A binder for this site on FecR, the iron dicitrate transport regulator, has to meet several kinds of chemistry at once. An exposed strand edge offers backbone hydrogen bonds, the helix beside it forms a greasy patch, and charged side chains line the rim. Structures and outcomes here are all computed: effects on binding come from evaluating modelled interfaces, with nothing measured.

The target sequence: MKHDAPIAPAIVEQASEWLMLQWGGELKGEQRQAFARWQAADPEHRRAWQRLQQLQHTLGGVPADSARAVLRDTPDTQRRAALKLLGLLLVAGGSGYLVQRSEPWRAAFAELRTATGEIRHMTLSDGTQLDLNSDSAVDLRFSATERRIRLIRGEVLLTSGHDASRPLIVETPAGDVQALGTRFAVRELPDGSRVDLYEGCLRVTPLQGAPVHMQAGDSLWFNARQSTALPAVSANASSWTEHRLVAERQPLGEFVAQLSRYRPGLLRCDQAVSNLLLTGVFPLNDTDAILAALERSLPVHVQAVTRYWVTIKARI

The starting binder, a 66-residue miniprotein: MIREILKEPMFALVNGEEVVFKYDEENDRLYLERNGERVYKEGEDASEEERKVLRLFERVVKRELA

Predicted structure:
């Protein structure tokens, strides 16, 4: 009953404004903190946001190439007005069907998507291999002058087809990642973007910062203004492209963080056991089997408060 | 030295079943135990998944012994 009740129009309007800011680019700095505070301030704020995310997901499941083109070409003022009107119609309840079918909403959502636990593999028109990780979204923007891939959410791994006349570029809210005959992954994070380079070279250009060159083995975090070198990429970090996790003397806390990406809900690892090491190979087709194997082979207990709230803790 | 390395848990899921990494001291070889039988990387009965798992375990053991 609560999930079907109308949401206050003011709350829907606030959620719609946050959605418009998110569409203009990833929320950064004080905006991100203000959004987190807004979500935490009222359960109705979270409900409104979840409803808009569900609407966004529903519209993304419909063929919408024409609708995406229209919204993309729409001036920001008209787009804001359309989103506010759609939000108000959702609150009114009687016009929710019209909102779900609207061209601006359909055009706002990504061309390629994966659900939680879904991994997709495809070959692009230029021969580039694209692997799309769990809960991810990208748009393809290939043109006569460049091969542009816009990473909207999640993580993508690319094995570049070479084309001297058209660079391959992964666009993020933080800047551009230009591939030079490469195998690499780009992952969007709440506070920036992460790039792991397996083969070849990359050039990373933050929106407001100096270009950074990467060589094979490098891992980098960057936002719009700066970049930070990370520890070298693990050879096993791309095992998800084969639908498995491979741990090689890996701390349990890190492994559990990886595993959590392939499950709905919360999966945490208590600090007391986070430094236990494991080595193993774990197919992603049944993550509950992975948890059971951890419990049998490590001195841990897997406590499931619900199927969506699981904690790995020390065995008594 | 190999016994000390094997104290760390090394295990995998193969066809939904947990397999545990073991060491054959007499032949200086690593194996998986499946239904009470030993599965070696070189064995005709080993699947490709089992060979991949055994190669990983061998790499870890060699790294730790070096």
């Amino acid at each position: 009953m609560k999930h079907d009740a109308p949401i206050a129009p003011a709350i829907v309007e606030q959620a719609s404004e946050w959605l418009m800011l998110q569409w203009g680019g990833e929320l950064k700095g004080e905006q991100r903190q203000a959004f987190a505070r807004w979500q935490a301030a009222d359960p109705e704020h979270r409900r409104a946001w979840q409803r808009l995310q569900q609407l966004q997901h529903t519209l993304g499941g419909v063929p919408a190439d024409s609708a995406r083109a229209v919204l993309r070409d729409t001036p920001d003022t008209q787009r804001r007005a359309a989103l506010k009107l759609l939000g108000l119609l959702l609150v009114a309840g009687g016009s929710g069907y019209l909102v779900q079918r609207s061209e601006p909403w359909r055009a706002a959502f990504a061309e390629l998507r994966t659900a939680t636990g879904e991994i997709r593999h495809m070959t692009l028109s230029d021969g580039t291999q694209l692997d799309l990780n769990s809960d991810s979204a990208v748009d393809l923007r290939f043109s006569a002058t460049e091969r542009r891939i816009r990473l909207i959410r999640g993580e993508v791994l690319l094995t570049s087809g070479h084309d001297a006349s058209r660079p391959l570029i992964v666009e993020t809210p933080a800047g551009d990642v230009q591939a030079l005959g490469t195998r690499f992954a780009v992952r969007e994070l709440p506070d920036g973007s992460r790039v792991d380079l397996y083969e070849g070279c990359l050039r990373v250009t933050p929106l407001q910062g100096a270009p950074v060159h990467m060589q094979a083995g490098d891992s980098l975090w960057f936002n719009a203004r700066q970049s930070t070198a990370l520890p070298a990429v693990s050879a096993n970090a791309s095992s998800w492209t084969e639908h498995r996790l491979v741990a090689e003397r890996q701390p349990l806390g890190e492994f559990v963080a990886q595993l959590s990406r392939y499950r709905p809900g919360l999966l945490r690892c208590d600090q007391a056991v986070s430094n236990l090491l494991l080595t193993g190979v774990f197919p992603l087709n049944d993550t509950d089997a992975i948890l059971a194997a951890l419990e049998r082979s490590l001195p841990v207990h897997v406590q499931a408060v619900t199927r969506y709230w699981v904690t790995i803790k020390a065995r008594i | 030295m190999i016994r000390e390395i094997l104290k760390e848990p090394m295990f995998a899921l193969v066809n939904g079943e947990e397999v545990v990494f073991k060491y054959d001291e007499e032949n200086d070889r690593l194996y998986l135990e499946r239904n009470g039988e030993r599965v070696y990387k070189e064995g005709e009965d080993a699947s490709e998944e089992e060979r991949k798992v055994l190669r990983l375990f061998e790499r870890v053991v060699k790294r730790e012994l070096a």

The binder's first strand pairs with the target's edge at T279 and V281, while its second helix lies across the neighboring sheet toward E248 and R249. Each trial mutates the template, meaning the best design so far, and is compared with it.

## Trial 1: V53S

What happens when V53, in the binder's second helix, becomes serine? The valine rests against the target's V281.

V53S is predicted to weaken binding, and the template stays. The variant has no reliable placement on the target, but a small polar side chain plausibly leaves V281 without its hydrophobic partner.

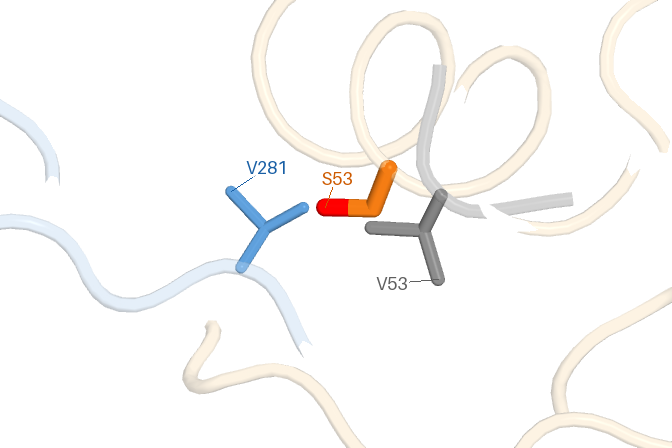
V53S beside the target's V281, with the old side chain in gray, the new one in orange and the target in blue. Throughout, dashed lines are the polar contacts of just the one model drawn; the discussion ignores those that don't recur across predictions.

## Trial 2: A12Q, L13I and E64S

How does the binder take A12Q, L13I and E64S together? On the target, A12 touches V281 and E64 forms a salt bridge with R249. L13 makes a backbone hydrogen bond to V281 and nestles among F282, A289, I290 and A293.

The combination is computed to be unfavorable and is dropped. Its position is uncertain, and a crowded glutamine, a reshaped hydrophobic contact or the missing charge could each be responsible.

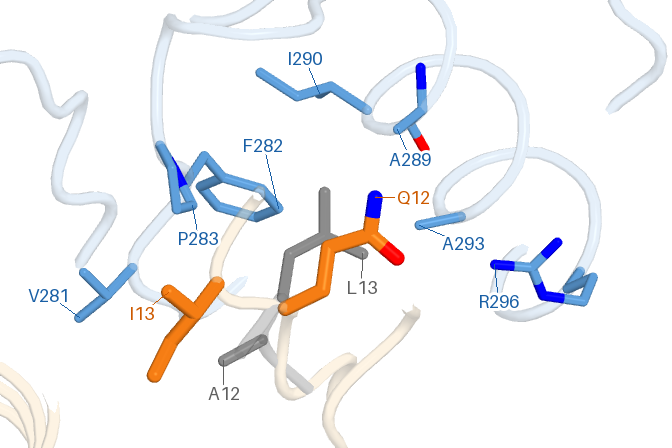
L13I and A12Q with target residues including V281, F282, I290 and A293.

## Trial 3: R63Y

Can tyrosine stand in for the binder's R63, which forms a salt bridge with the target's E248?

R63Y is a poorer predicted binder, so arginine remains. No clear binding geometry emerges. A neutral, rigid ring probably suits this acidic spot less than a flexible, positive side chain does.

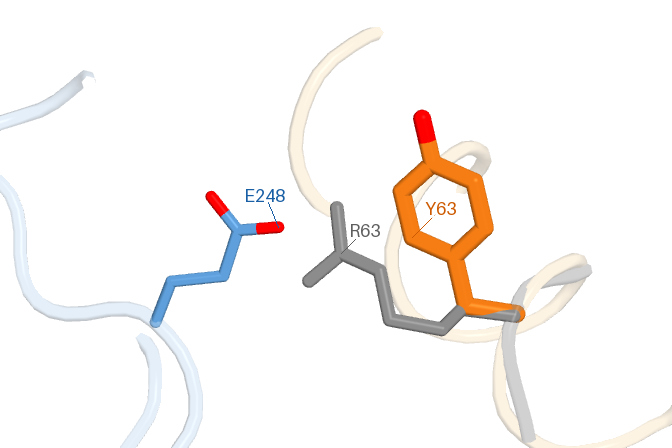
R63Y, laid onto the earlier design's pose, near the target's E248.

## Trial 4: V60R

What about arginine at binder position 60, where valine leans on the target's E248?

V60R is expected to reduce affinity and is set aside. The model cannot place it with confidence. Although arginine could pair with E248, it may be too bulky here, or be repelled by the target's nearby R249.

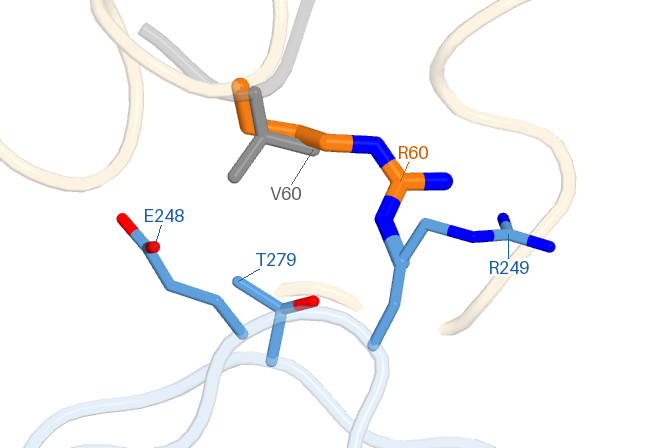
V60R with the target's E248, R249 and T279.

## Trial 5: V53F

How does phenylalanine fare in place of the binder's V53, against the target's V281?

The prediction is for weaker binding, again without a dependable pose, and valine stays. With both serine and phenylalanine doing worse, this position seems to need a hydrophobic group of modest size.

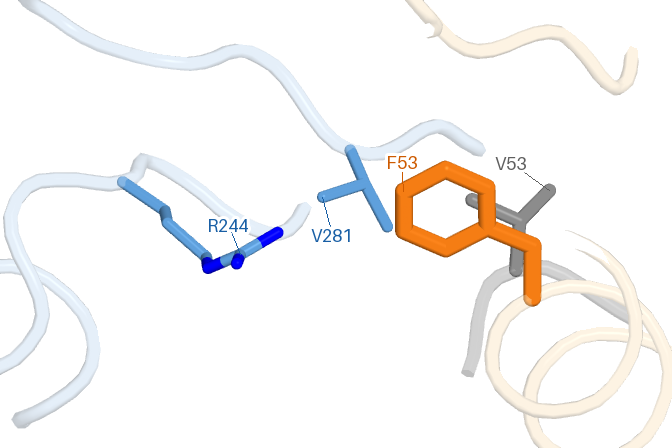
V53F with the target's R244 and V281.

## Trial 6: R3K

Does it matter if R3, in the binder's first helix, becomes lysine? The arginine has no persistent contact with the target.

R3K is computed to be favorable and joins the template. Lysine also stays clear of the target, so the contacts do not explain the gain.

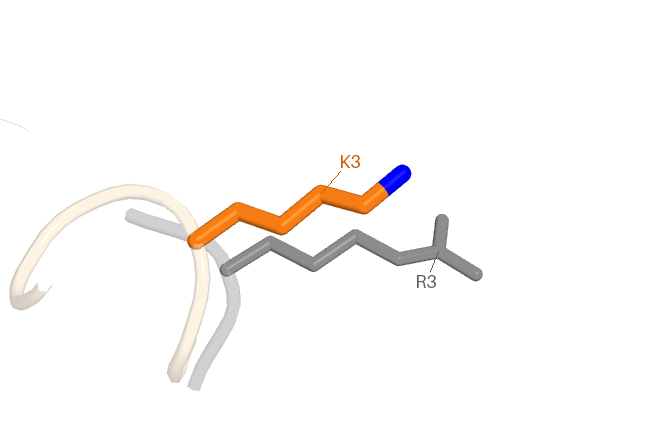
R3K, with no target residue close enough to draw.

## Trial 7: R63K

What does lysine do at binder position 63, where arginine pairs with the target's E248?

R63K leaves predicted binding about the same, and the template keeps arginine. The lysine only grazes E248, so a close salt bridge appears dispensable. Given the tyrosine result, a flexible positive side chain nearby may be enough.

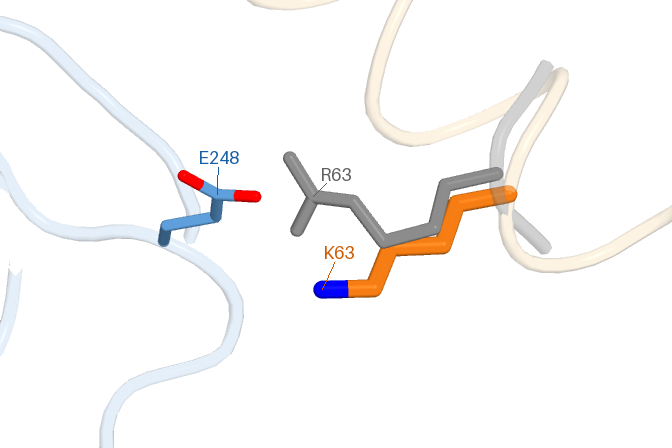
R63K beside the target's E248.

## Trial 8: E18I, K41E and D45E

What follows from combining E18I, K41E and D45E? E18, on the binder's second strand, touches the target's A293, forms a salt bridge with R296 and hydrogen-bonds to S297. K41 and D45 sit in a loop and do not engage the target consistently.

This set is predicted to strengthen binding, and all three mutations are carried forward. I18 gives up the polar bonds but still lies against A293 and R296, while the new glutamates make no lasting contact. Isoleucine may suit the alanine and the greasy stem of the arginine, though no mutation can be credited alone.

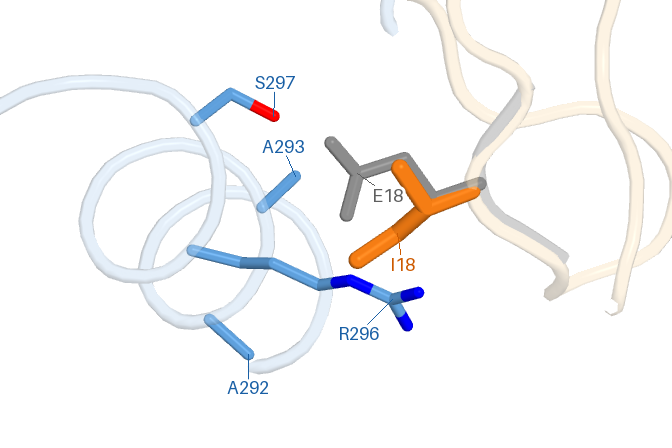
E18I with the target's A292, A293, R296 and S297.

## Trial 9: P9Y

What if P9, in the loop before the binder's first strand, becomes tyrosine? The proline touches the target's L298.

P9Y is computed to be unfavorable and is not kept. Yet Y9 reaches both L298 and P299 and makes a backbone hydrogen bond to T279. The binder's E8 and V60 gain contact with R249, while E8 loses L277. The contacts give no clear explanation, but proline's stiffness may help hold the loop in shape.

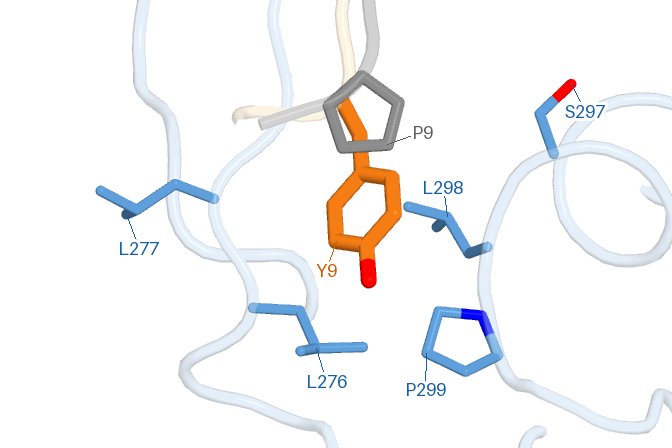
P9Y with target residues including L277, L298 and P299.

## Trial 10: F11V

How does valine compare with F11 on the binder's first strand? The ring sits among the target's L278, F282, A293, L294, S297 and L298, and the backbone bonds to T279.

F11V is expected to reduce affinity sharply, so phenylalanine stays. V11 keeps the T279 bond and adds one to V281, and the binder's P9 now meets S297. But the valine reaches only F282 and S297. Strand pairing apparently cannot make up for an underfilled hydrophobic pocket.

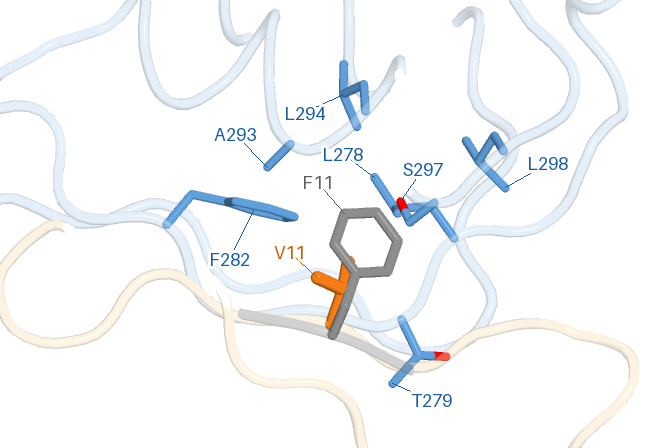
F11V with target residues including L278, F282, A293, L294 and L298.

## Trial 11: A12L, L56E and R63K

What is the joint effect of A12L, L56E and R63K? The binder's A12 touches the target's V281, L56 lies against E248, and R63 pairs with that same glutamate.

The result is a far poorer predicted binder, with no trustworthy pose, and it is discarded. R63K alone made little difference, which points toward the other two. L12 may crowd the strand pairing, and E56 would bring a negative charge up to E248.

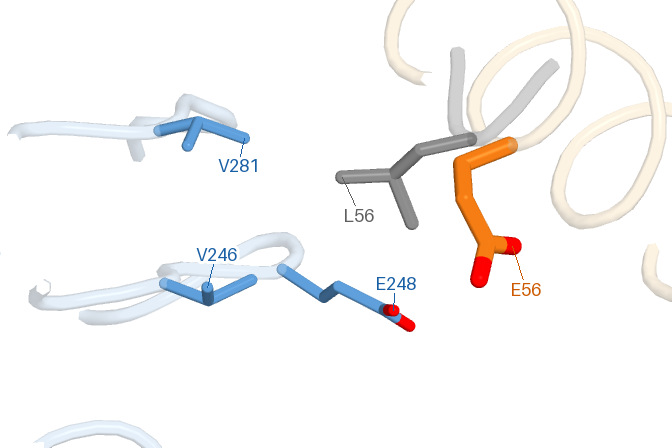
L56E, laid onto the earlier design's pose, with the target's V246, E248 and V281.

## Trial 12: E8H, L13E and F57Y

Where do E8H, L13E and F57Y lead? The binder's E8 pairs with the target's R249 and touches L277. L13 bonds to V281 and occupies the patch around F282 and I290, while F57 covers T279 and G280.

Together they are predicted to weaken binding greatly, leaving the template as it is. The binder's placement is unresolved. Burying a charge at position 13 is a likely cost, though the other two mutations may contribute.

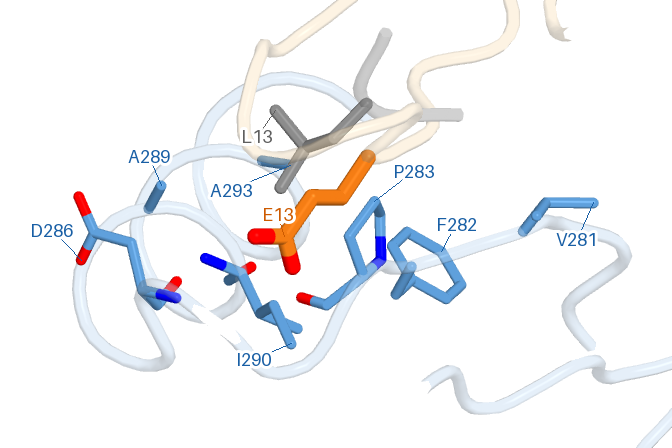
L13E, laid onto the earlier design's pose, with target residues including F282, A289, I290 and A293.

## Trial 13: E8Y, F11T and I18V

How do E8Y, F11T and I18V play out? On the target, E8 meets R249 and L277, F11 fills the pocket around F282 and L294, and I18 touches A293 and R296.

This trio is computed to be strongly unfavorable and is not adopted. Y8 loses hold of the target, while V18 keeps isoleucine's partners. T11 bonds through its backbone to T279 and V281, but of the pocket it touches only S297. That echoes F11V and suggests the vacated pocket is costly, perhaps along with the lost salt bridge.

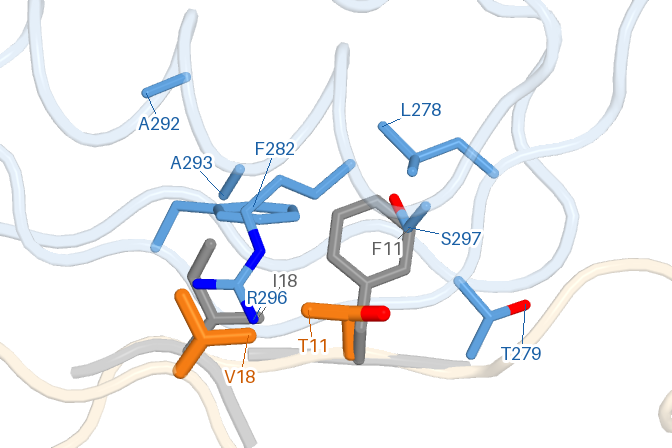
F11T and I18V with target residues including F282, A293, R296 and S297.

## Trial 14: F21L

What comes of F21L, on the binder's second strand? The phenylalanine makes no regular contact with the target.

F21L is expected to enhance affinity and enters the template. Leucine does not engage the target either, but the binder's E49 gains a salt bridge with the target's R244. Repacking within the binder may shift its second helix, an indirect effect that remains a guess.

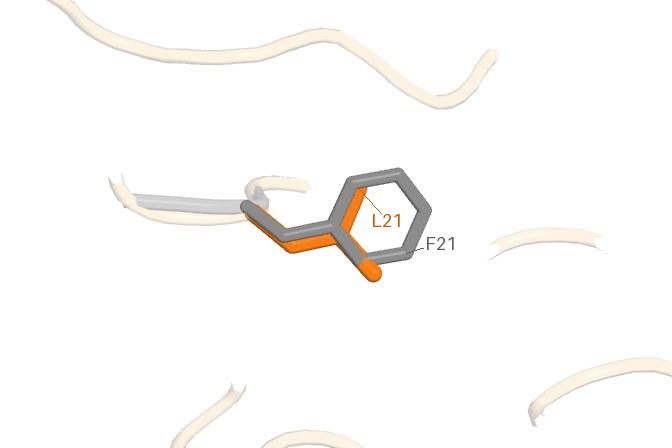
F21L, with no target residue near enough to draw.

## What this target wants

The best design carries R3K, E18I, F21L, K41E and D45E. It is a far better predicted binder than the start, with a confidently modelled interface.

Its sequence: MIKEILKEPMFALVNGEIVVLKYDEENDRLYLERNGERVYEEGEEASEEERKVLRLFERVVKRELA

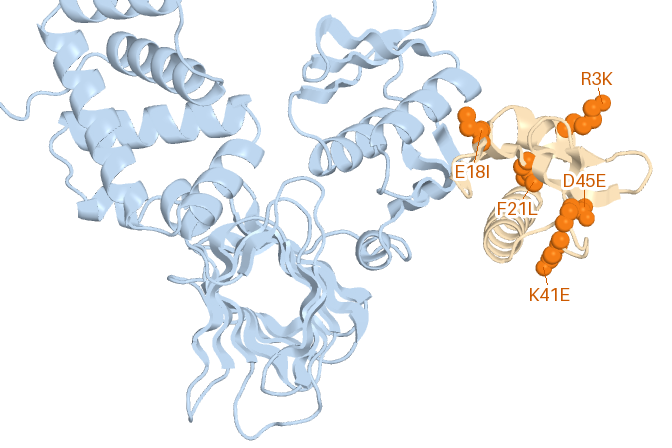
The final complex, with the target in pale blue, the binder in pale orange and side chains that differ from the start as orange spheres.

The predictions favor a binder strand paired with the target's T279 and V281, with a large hydrophobic side chain like F11 filling the pocket beside it. Proline is preferred to tyrosine at binder position 9. A small residue at 12, leucine at 13 and isoleucine at 18 also fit, though these were tested only in combinations.

Along the binder's second helix, the predictions favor compact hydrophobic residues at 53 and 60, and arginine or lysine at 63 near the target's E248. The best design also keeps L56 and F57 against the sheet, and sets glutamates 8 and 64 against the target's R249 and glutamate 49 against R244.

The changes to avoid, on these predictions, are shrinking F11, putting a small polar or bulky residue at 53, placing arginine at 60 or tyrosine at 63, and probably adding negative charge at 13 or 56. Positions away from the interface deserve attention too, since conservative mutations at 3 and 21 each improve predicted binding.